Researcher: An aspartate sits in a strand of the target, a MOSC domain-containing protein from Intrasporangiaceae, where two loops of a nanobody meet it. What surrounds it?

The target sequence is MNATVSSLYIYPDSDSPGQELDSVDVTPSGPEGNRSKKHAVHLVSVDDYVATHPKANIVLDMDASVLARLVGEVVRLGDCTLRVTQSPSQCAGVYAEVVTPGSIAVDDELQVATA

The starting nanobody is QVQLVETGGGLVQPGGSLRLSCTASGFTIRDFSLRWVRQAPGKGLEWLSGIRKSDGKITYADSVKGRFTISRDNAKNTLYLQMNSLQPDDTAVYFCAAREVVPVGRNMYLVLGTYWGQGTQVTVSS

The two are predicted to dock like this:
């Protein structure tokens, strides 16, 4: 099963509404224009996004349980490679760190990277 | 005045082919990110394919990769979906959509909104 990027968002500061993007560069510290955070990237399933609207960067068309099972995996989206590191304690989705910076766009396919 | 109209749906036998068209009026499709989406009976929307404005890249969902081909004709302001090797579980209403995007930085495109067509029914049945 392959998931795709349904939506992309950045949150320039904690008080701003998110900005929906069709594409964005992901730097080592996270999507360009996003506020500085401990975890560079936040991914969430579409269903969890609709249910709770977490301030996540990448909304994926996949089951939330499948997304959660990616913790510990390296994934590729567009030109970017991310290591999924953990589930947040207080919101939906998973956090990731950036392995290879690159651009991501809506409709990019998520691929689990082989070692 | 802004409109997307899908045509080309219909009844087809398993293994058959159809070509869907989506013609835009009131805007130029060259300037938009373009998508095909379907909705099977009793199910949610499933994204199938798109042409991205930002880089011109064409993408496909795994469920249709190798069977469906998206294309466009900017002179006719029309988006196409060639569907081959159709099976009963391809039965759905097929929609085209056009997302208005603007560049706001290097490789960064802001979404302003999305126009949707009314859909065309595709039924695959023996």
């Amino acid at each position: 099963m392959n998931a795709t990027v349904s939506s992309l968002y950045i949150y320039p500061d904690s008080d701003s509404p998110g900005q929906e993007l069709d594409s964005v560069d992901v730097t080592p510290s996270g999507p360009e224009g996003n506020r500085s955070k401990k975890h560079a990237v936040h991914l969430v399933s579409v269903d969890d996004y609709v249910a709770t609207h977490p301030k996540a960067n990448i909304v994926l068309d996949m089951d939330a349980s499948v997304l959660a099972r990616l913790v510990g995996e390296v994934v590729r989206l567009g030109d970017c490679t991310l290591r999924v590191t953990q589930s947040p304690s207080q919101c939906a989705g998973v956090y990731a760190e950036v392995v290879t910076p690159g651009s991501i766009a809506v409709d990019d396919e998520l691929q689990v990277a082989t070692a | 005045q802004v409109q997307l109209v899908e045509t080309g749906g219909g009844l087809v036998q398993p293994g058959g082919s159809l070509r869907l068209s989506c013609t835009a009026s009131g805007f130029t499709i060259r300037d938009f990110s373009l998508r095909w989406v379907r909705q099977a009976p009793g199910k949610g929307l499933e994204w199938l394919s798109g042409i991205r404005k930002s880089d011109g890249k064409i993408t496909y969902a795994d469920s249709v990769k190798g069977r469906f081909t998206i294309s466009r004709d900017n002179a006719k302001n029309t988006l196409y979906l060639q569907m081959n090797s159709l099976q009963p579980d391809d039965t759905a209403v097929y929609f085209c959509a056009a997302r208005e995007v603007v560049p706001v930085g290097r490789n960064m495109y802001l979404v302003l909104g999305t126009y949707w067509g009314q859909g065309t029914q595709v039924t695959v049945s023996s």

Modeller: That is target D22, with both chains numbered sequentially rather than by an antibody scheme. The binder's CDR3 pairs backbone to backbone with target residues E20 to V24. The site is acidic, and binder R99, R106, R35, R52 and K65 form salt bridges with target D22, D25, D107, D108 and E109, respectively. All structures and outcomes here are computed predictions, with nothing measured in a lab.

Researcher: What does the first trial, R106Y in the binder's CDR3, do?

Modeller: Predicted affinity decreases, so the starting design remains the baseline. The salt bridge to target D25 disappears, and tyrosine finds no lasting partner. Binder N107 gains a hydrogen bond to target S103, which apparently does not compensate.

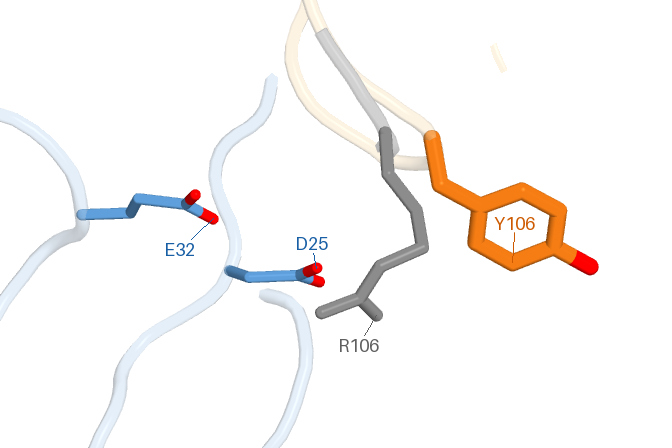
R106Y beside target D25 and E32, with the old side chain gray, the new one orange and target residues blue. These views use one predicted model apiece and draw its polar contacts as dashes; the text counts only contacts that most of the models share.

Researcher: What about M108V, two positions along?

Modeller: It is predicted to be neutral and is not kept. Methionine rests against target I10 and L21, while valine touches L21 and V24, and binder R106 loses its salt bridge to target D25. One hydrophobic side chain seems to serve about as well as the other.

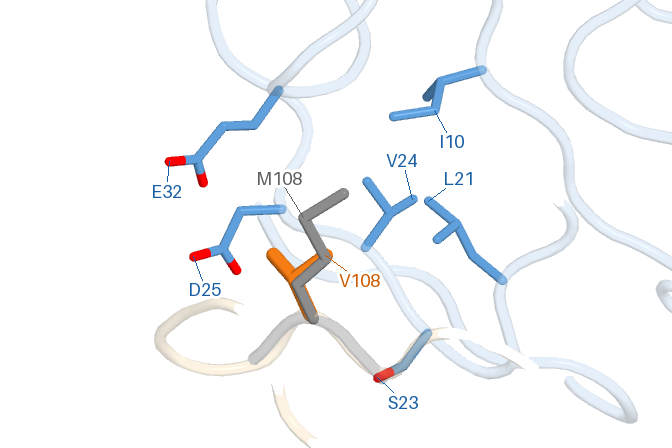
M108V among target I10, L21, V24 and D25.

Researcher: And R35I, in CDR1?

Modeller: That is a large predicted loss. Arginine pairs with target D107, which isoleucine cannot do, so the missing salt bridge is a likely cause. The mutant cannot be placed reliably on the target, leaving its contacts unknown.

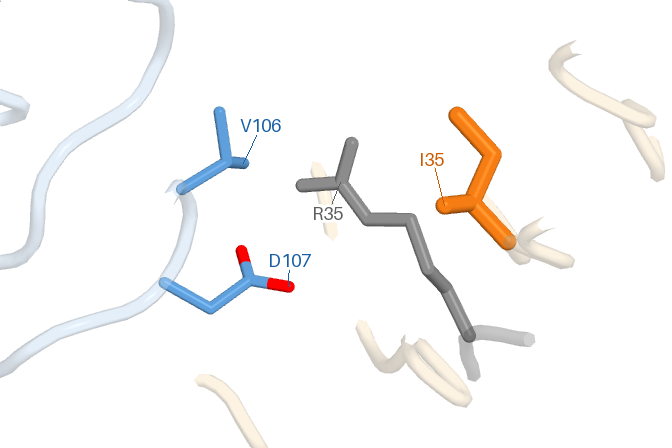
R35I near target V106 and D107.

Researcher: How does N107G in CDR3 fare?

Modeller: It is predicted to bind more weakly. The asparagine lies against target D25 and hydrogen-bonds to it, while its backbone bonds to target S23 and V24. Glycine removes the side chain and may loosen that backbone, though the modelled arrangement is too uncertain to confirm this.

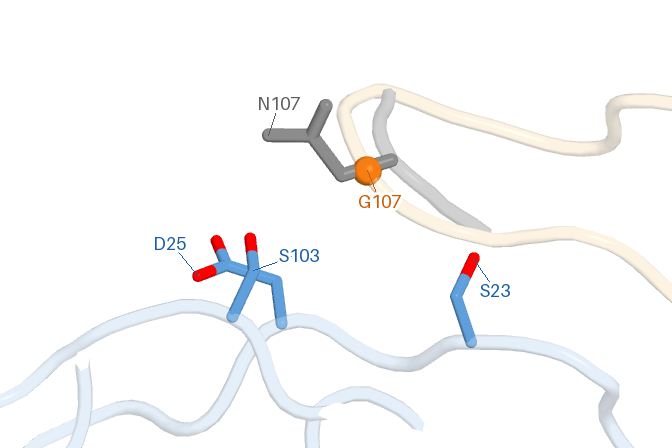
N107G with target S23, D25 and S103.

Researcher: What happens with R106F?

Modeller: The mutation is computed to be unfavorable. Phenylalanine only grazes target D25, where arginine makes a salt bridge. With tyrosine also falling short, an uncharged ring seems a poor partner for this carboxylate.

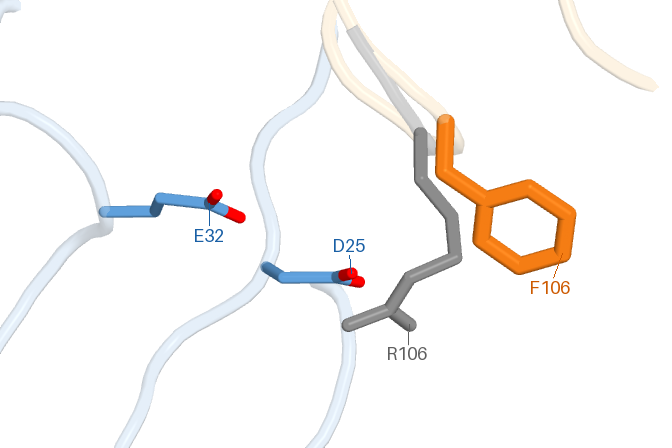
R106F next to target D25 and E32.

Researcher: Back at binder position 108, what does M108Q do?

Modeller: Predicted affinity increases, and this becomes the baseline. Glutamine gives up target I10, lies against L21 and V24, and hydrogen-bonds to the backbone of D25 and E32. The backbone of binder Y109 gains a bond to target S23, while binder W47 loses contact with target T4 and binder N107 loses its backbone pairing with target V24. Perhaps this partly polar spot is poorly suited to a hydrophobic side chain, though the new bonds need not be the cause.

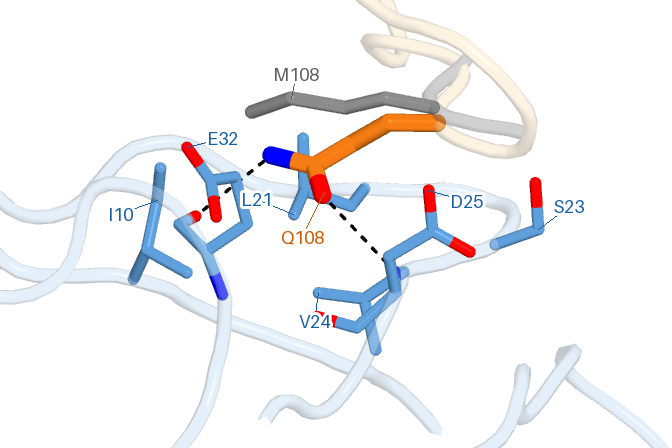
M108Q among target I10, L21, V24, D25 and E32.

Researcher: What about S54T, in CDR2?

Modeller: It is predicted to be strongly deleterious. Serine just brushes target S23 and A105, and threonine brushes only S23. Such faint contacts do not explain the result.

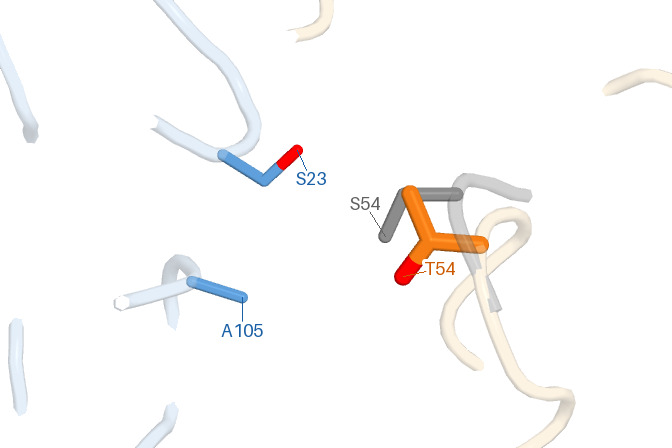
S54T close to target S23 and A105.

Researcher: And R52F, in the same loop?

Modeller: Predicted affinity decreases sharply. Arginine lies against target A105 and forms a salt bridge with D108. No dependable placement emerges for the mutant, but a ring with no polar group is plausibly a poor match for that aspartate.

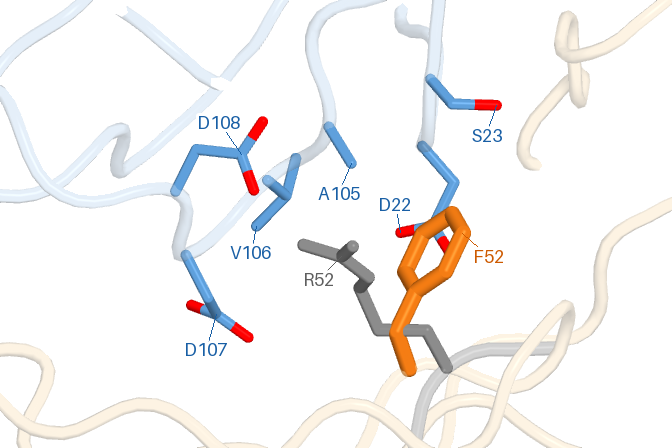
R52F with target A105, V106, D107 and D108.

Researcher: What does V111Y do in CDR3?

Modeller: The design is predicted to bind more tightly, so V111Y joins M108Q in the baseline. Tyrosine keeps valine's backbone pairing with target E20 and its packing against E20 and L21, but no longer touches D22. Binder N107 also loses its hydrogen bond to target D25. The broad ring may cover this surface better, although no new contact accounts for the gain.

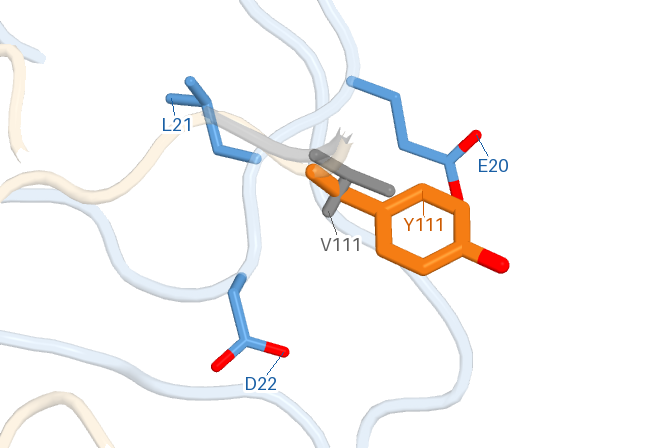
V111Y alongside target E20, L21 and D22.

Researcher: And the same substitution earlier in that loop, V101Y?

Modeller: It is computed to be highly unfavorable. Valine sits against target D22, which binder S33 and R99 also contact. Tyrosine may crowd that cluster, but the mutant's position on the target is too uncertain to tell.

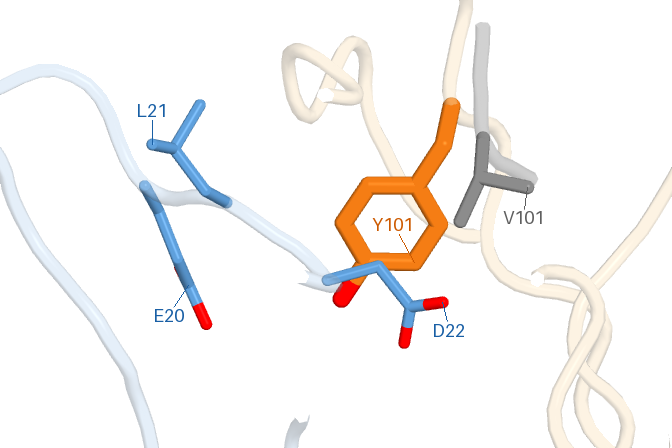
V101Y near target E20, L21 and D22.

Researcher: How does R52H compare with the baseline?

Modeller: Predicted affinity is essentially unchanged, and arginine stays. Histidine keeps the packing against target A105, replaces the salt bridge to D108 with a hydrogen bond, and bonds to the backbone of V106. Binder D62 now uses its backbone to bond to target N2. Set beside phenylalanine, this suggests that position 52 needs polar bonding more than a full charge.

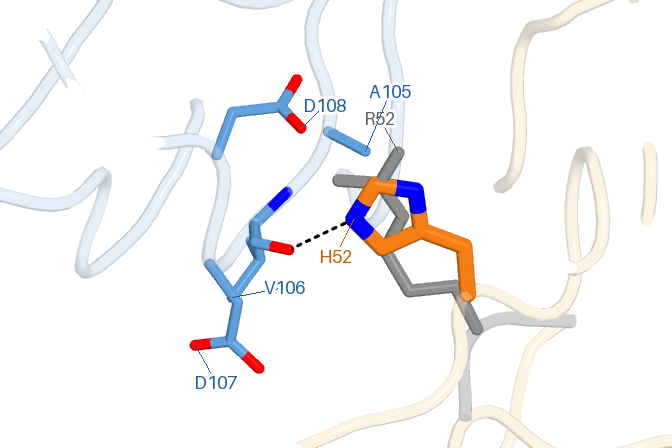
R52H beside target A105, V106, D107 and D108.

Researcher: What comes of Q108G?

Modeller: It is predicted to be neutral, so glutamine is retained. Glycine loses the packing and the bonds to the backbone of target D25 and E32, and only skims S23 and V24. Its neighbours adjust: the backbone of binder R106 bonds to target E32, and binder N107 regains its bond to target D25 while losing its backbone bond to S23. Those shifts may compensate, or shedding the hydrophobic side chain may matter more than glutamine's own bonds.

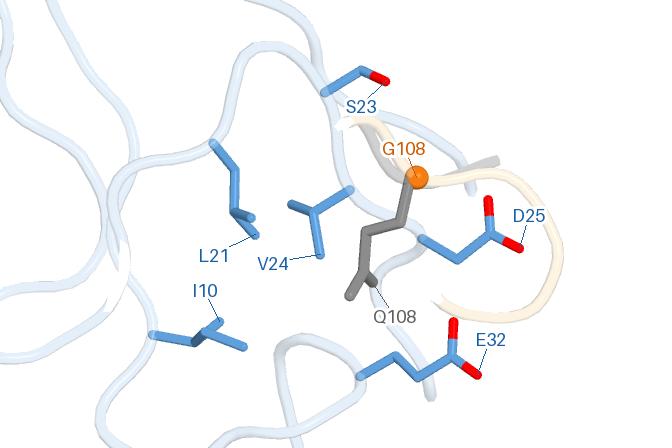
Q108G among target L21, S23, V24, D25 and E32.

Researcher: And Y111H?

Modeller: This mutant is predicted to bind much more weakly. Histidine preserves the backbone pairing with target E20 and the packing against E20 and L21, and even adds a hydrogen bond to E20. The contacts leave the loss unexplained, though a smaller, more polar ring may suit the surface of L21 less well.

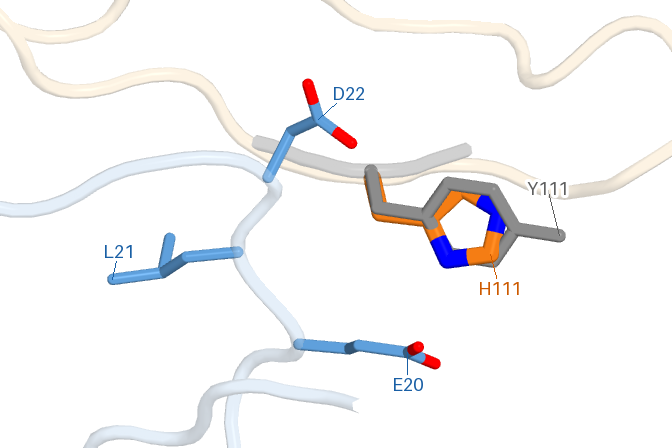
Y111H alongside target E20, L21 and D22.

Researcher: What does S33H do in CDR1?

Modeller: It brings a predicted gain and enters the baseline. Serine hydrogen-bonds to target D22 alone, whereas histidine bonds to both D22 and D107 and rests against D22 and V106. Its longer reach probably helps by linking the two stretches of the target that form the site.

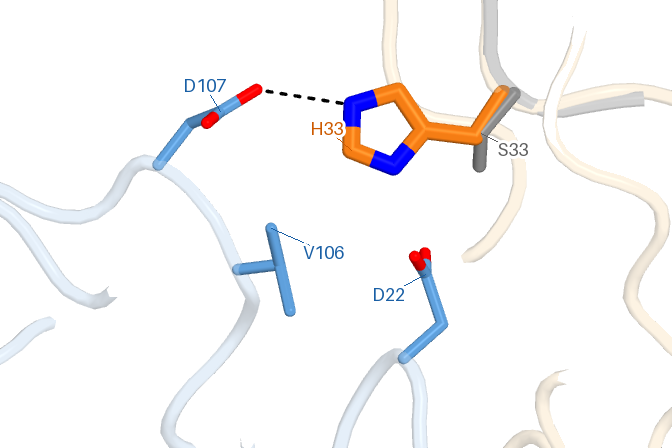
S33H with target D22, V106 and D107.

Researcher: What about Q108N?

Modeller: There is no appreciable predicted change, and glutamine stays. The shorter amide still bonds to the backbone of target D25 and E32 and touches V24, but loses L21. Binder N107 now rests against target D25 and trades its packing against S103 for a hydrogen bond. Either amide appears to fit.

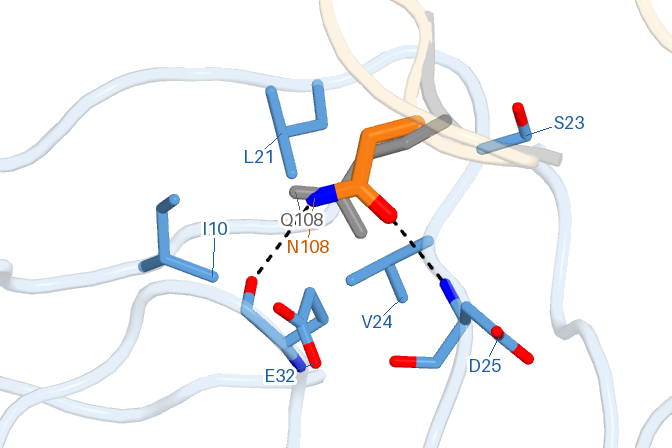
Q108N among target L21, V24, D25 and E32.

Researcher: Which design comes out best overall?

Modeller: The one carrying S33H+M108Q+V111Y. It is predicted to bind far more tightly than the start, and its interface is modelled with confidence.

Its sequence is QVQLVETGGGLVQPGGSLRLSCTASGFTIRDFHLRWVRQAPGKGLEWLSGIRKSDGKITYADSVKGRFTISRDNAKNTLYLQMNSLQPDDTAVYFCAAREVVPVGRNQYLYLGTYWGQGTQVTVSS

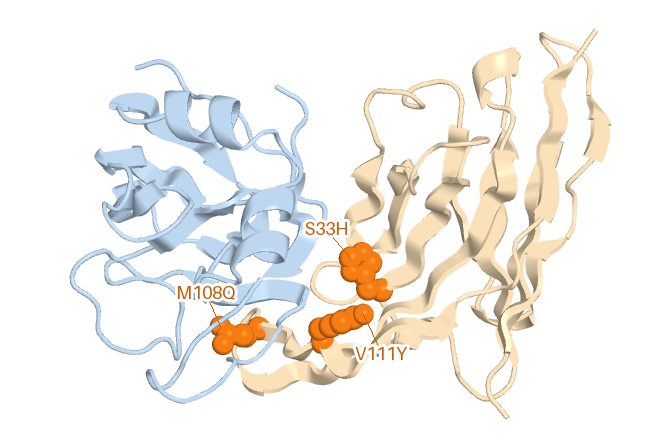
The whole final complex, with the target pale blue, the binder pale orange and the side chains of S33H+M108Q+V111Y as orange spheres.

Researcher: So what does this target want from a binder?

Modeller: The predictions favor positive or hydrogen-bonding side chains facing its aspartates. On the binder, that means arginine at 35 for target D107, arginine at 106 for target D25, arginine or histidine at 52 for target D108, and histidine at 33 to span target D22 and D107. Binder R99 and K65 also keep salt bridges, though no trial tests them.

Along the target's strand, they favor a CDR3 that pairs through the backbone at 109 and 111, with asparagine at 107, a compact valine at 101 and tyrosine at 111 against target E20 and L21. Binder position 108 is more forgiving: glutamine does better than methionine, and asparagine or glycine does about as well as glutamine.

The changes to avoid, on these predictions, are isoleucine at 35, phenylalanine at 52, phenylalanine or tyrosine at 106, glycine at 107, tyrosine at 101 and histidine at 111. Serine is also best kept at 54, where even threonine brings a large predicted loss despite hardly meeting the target.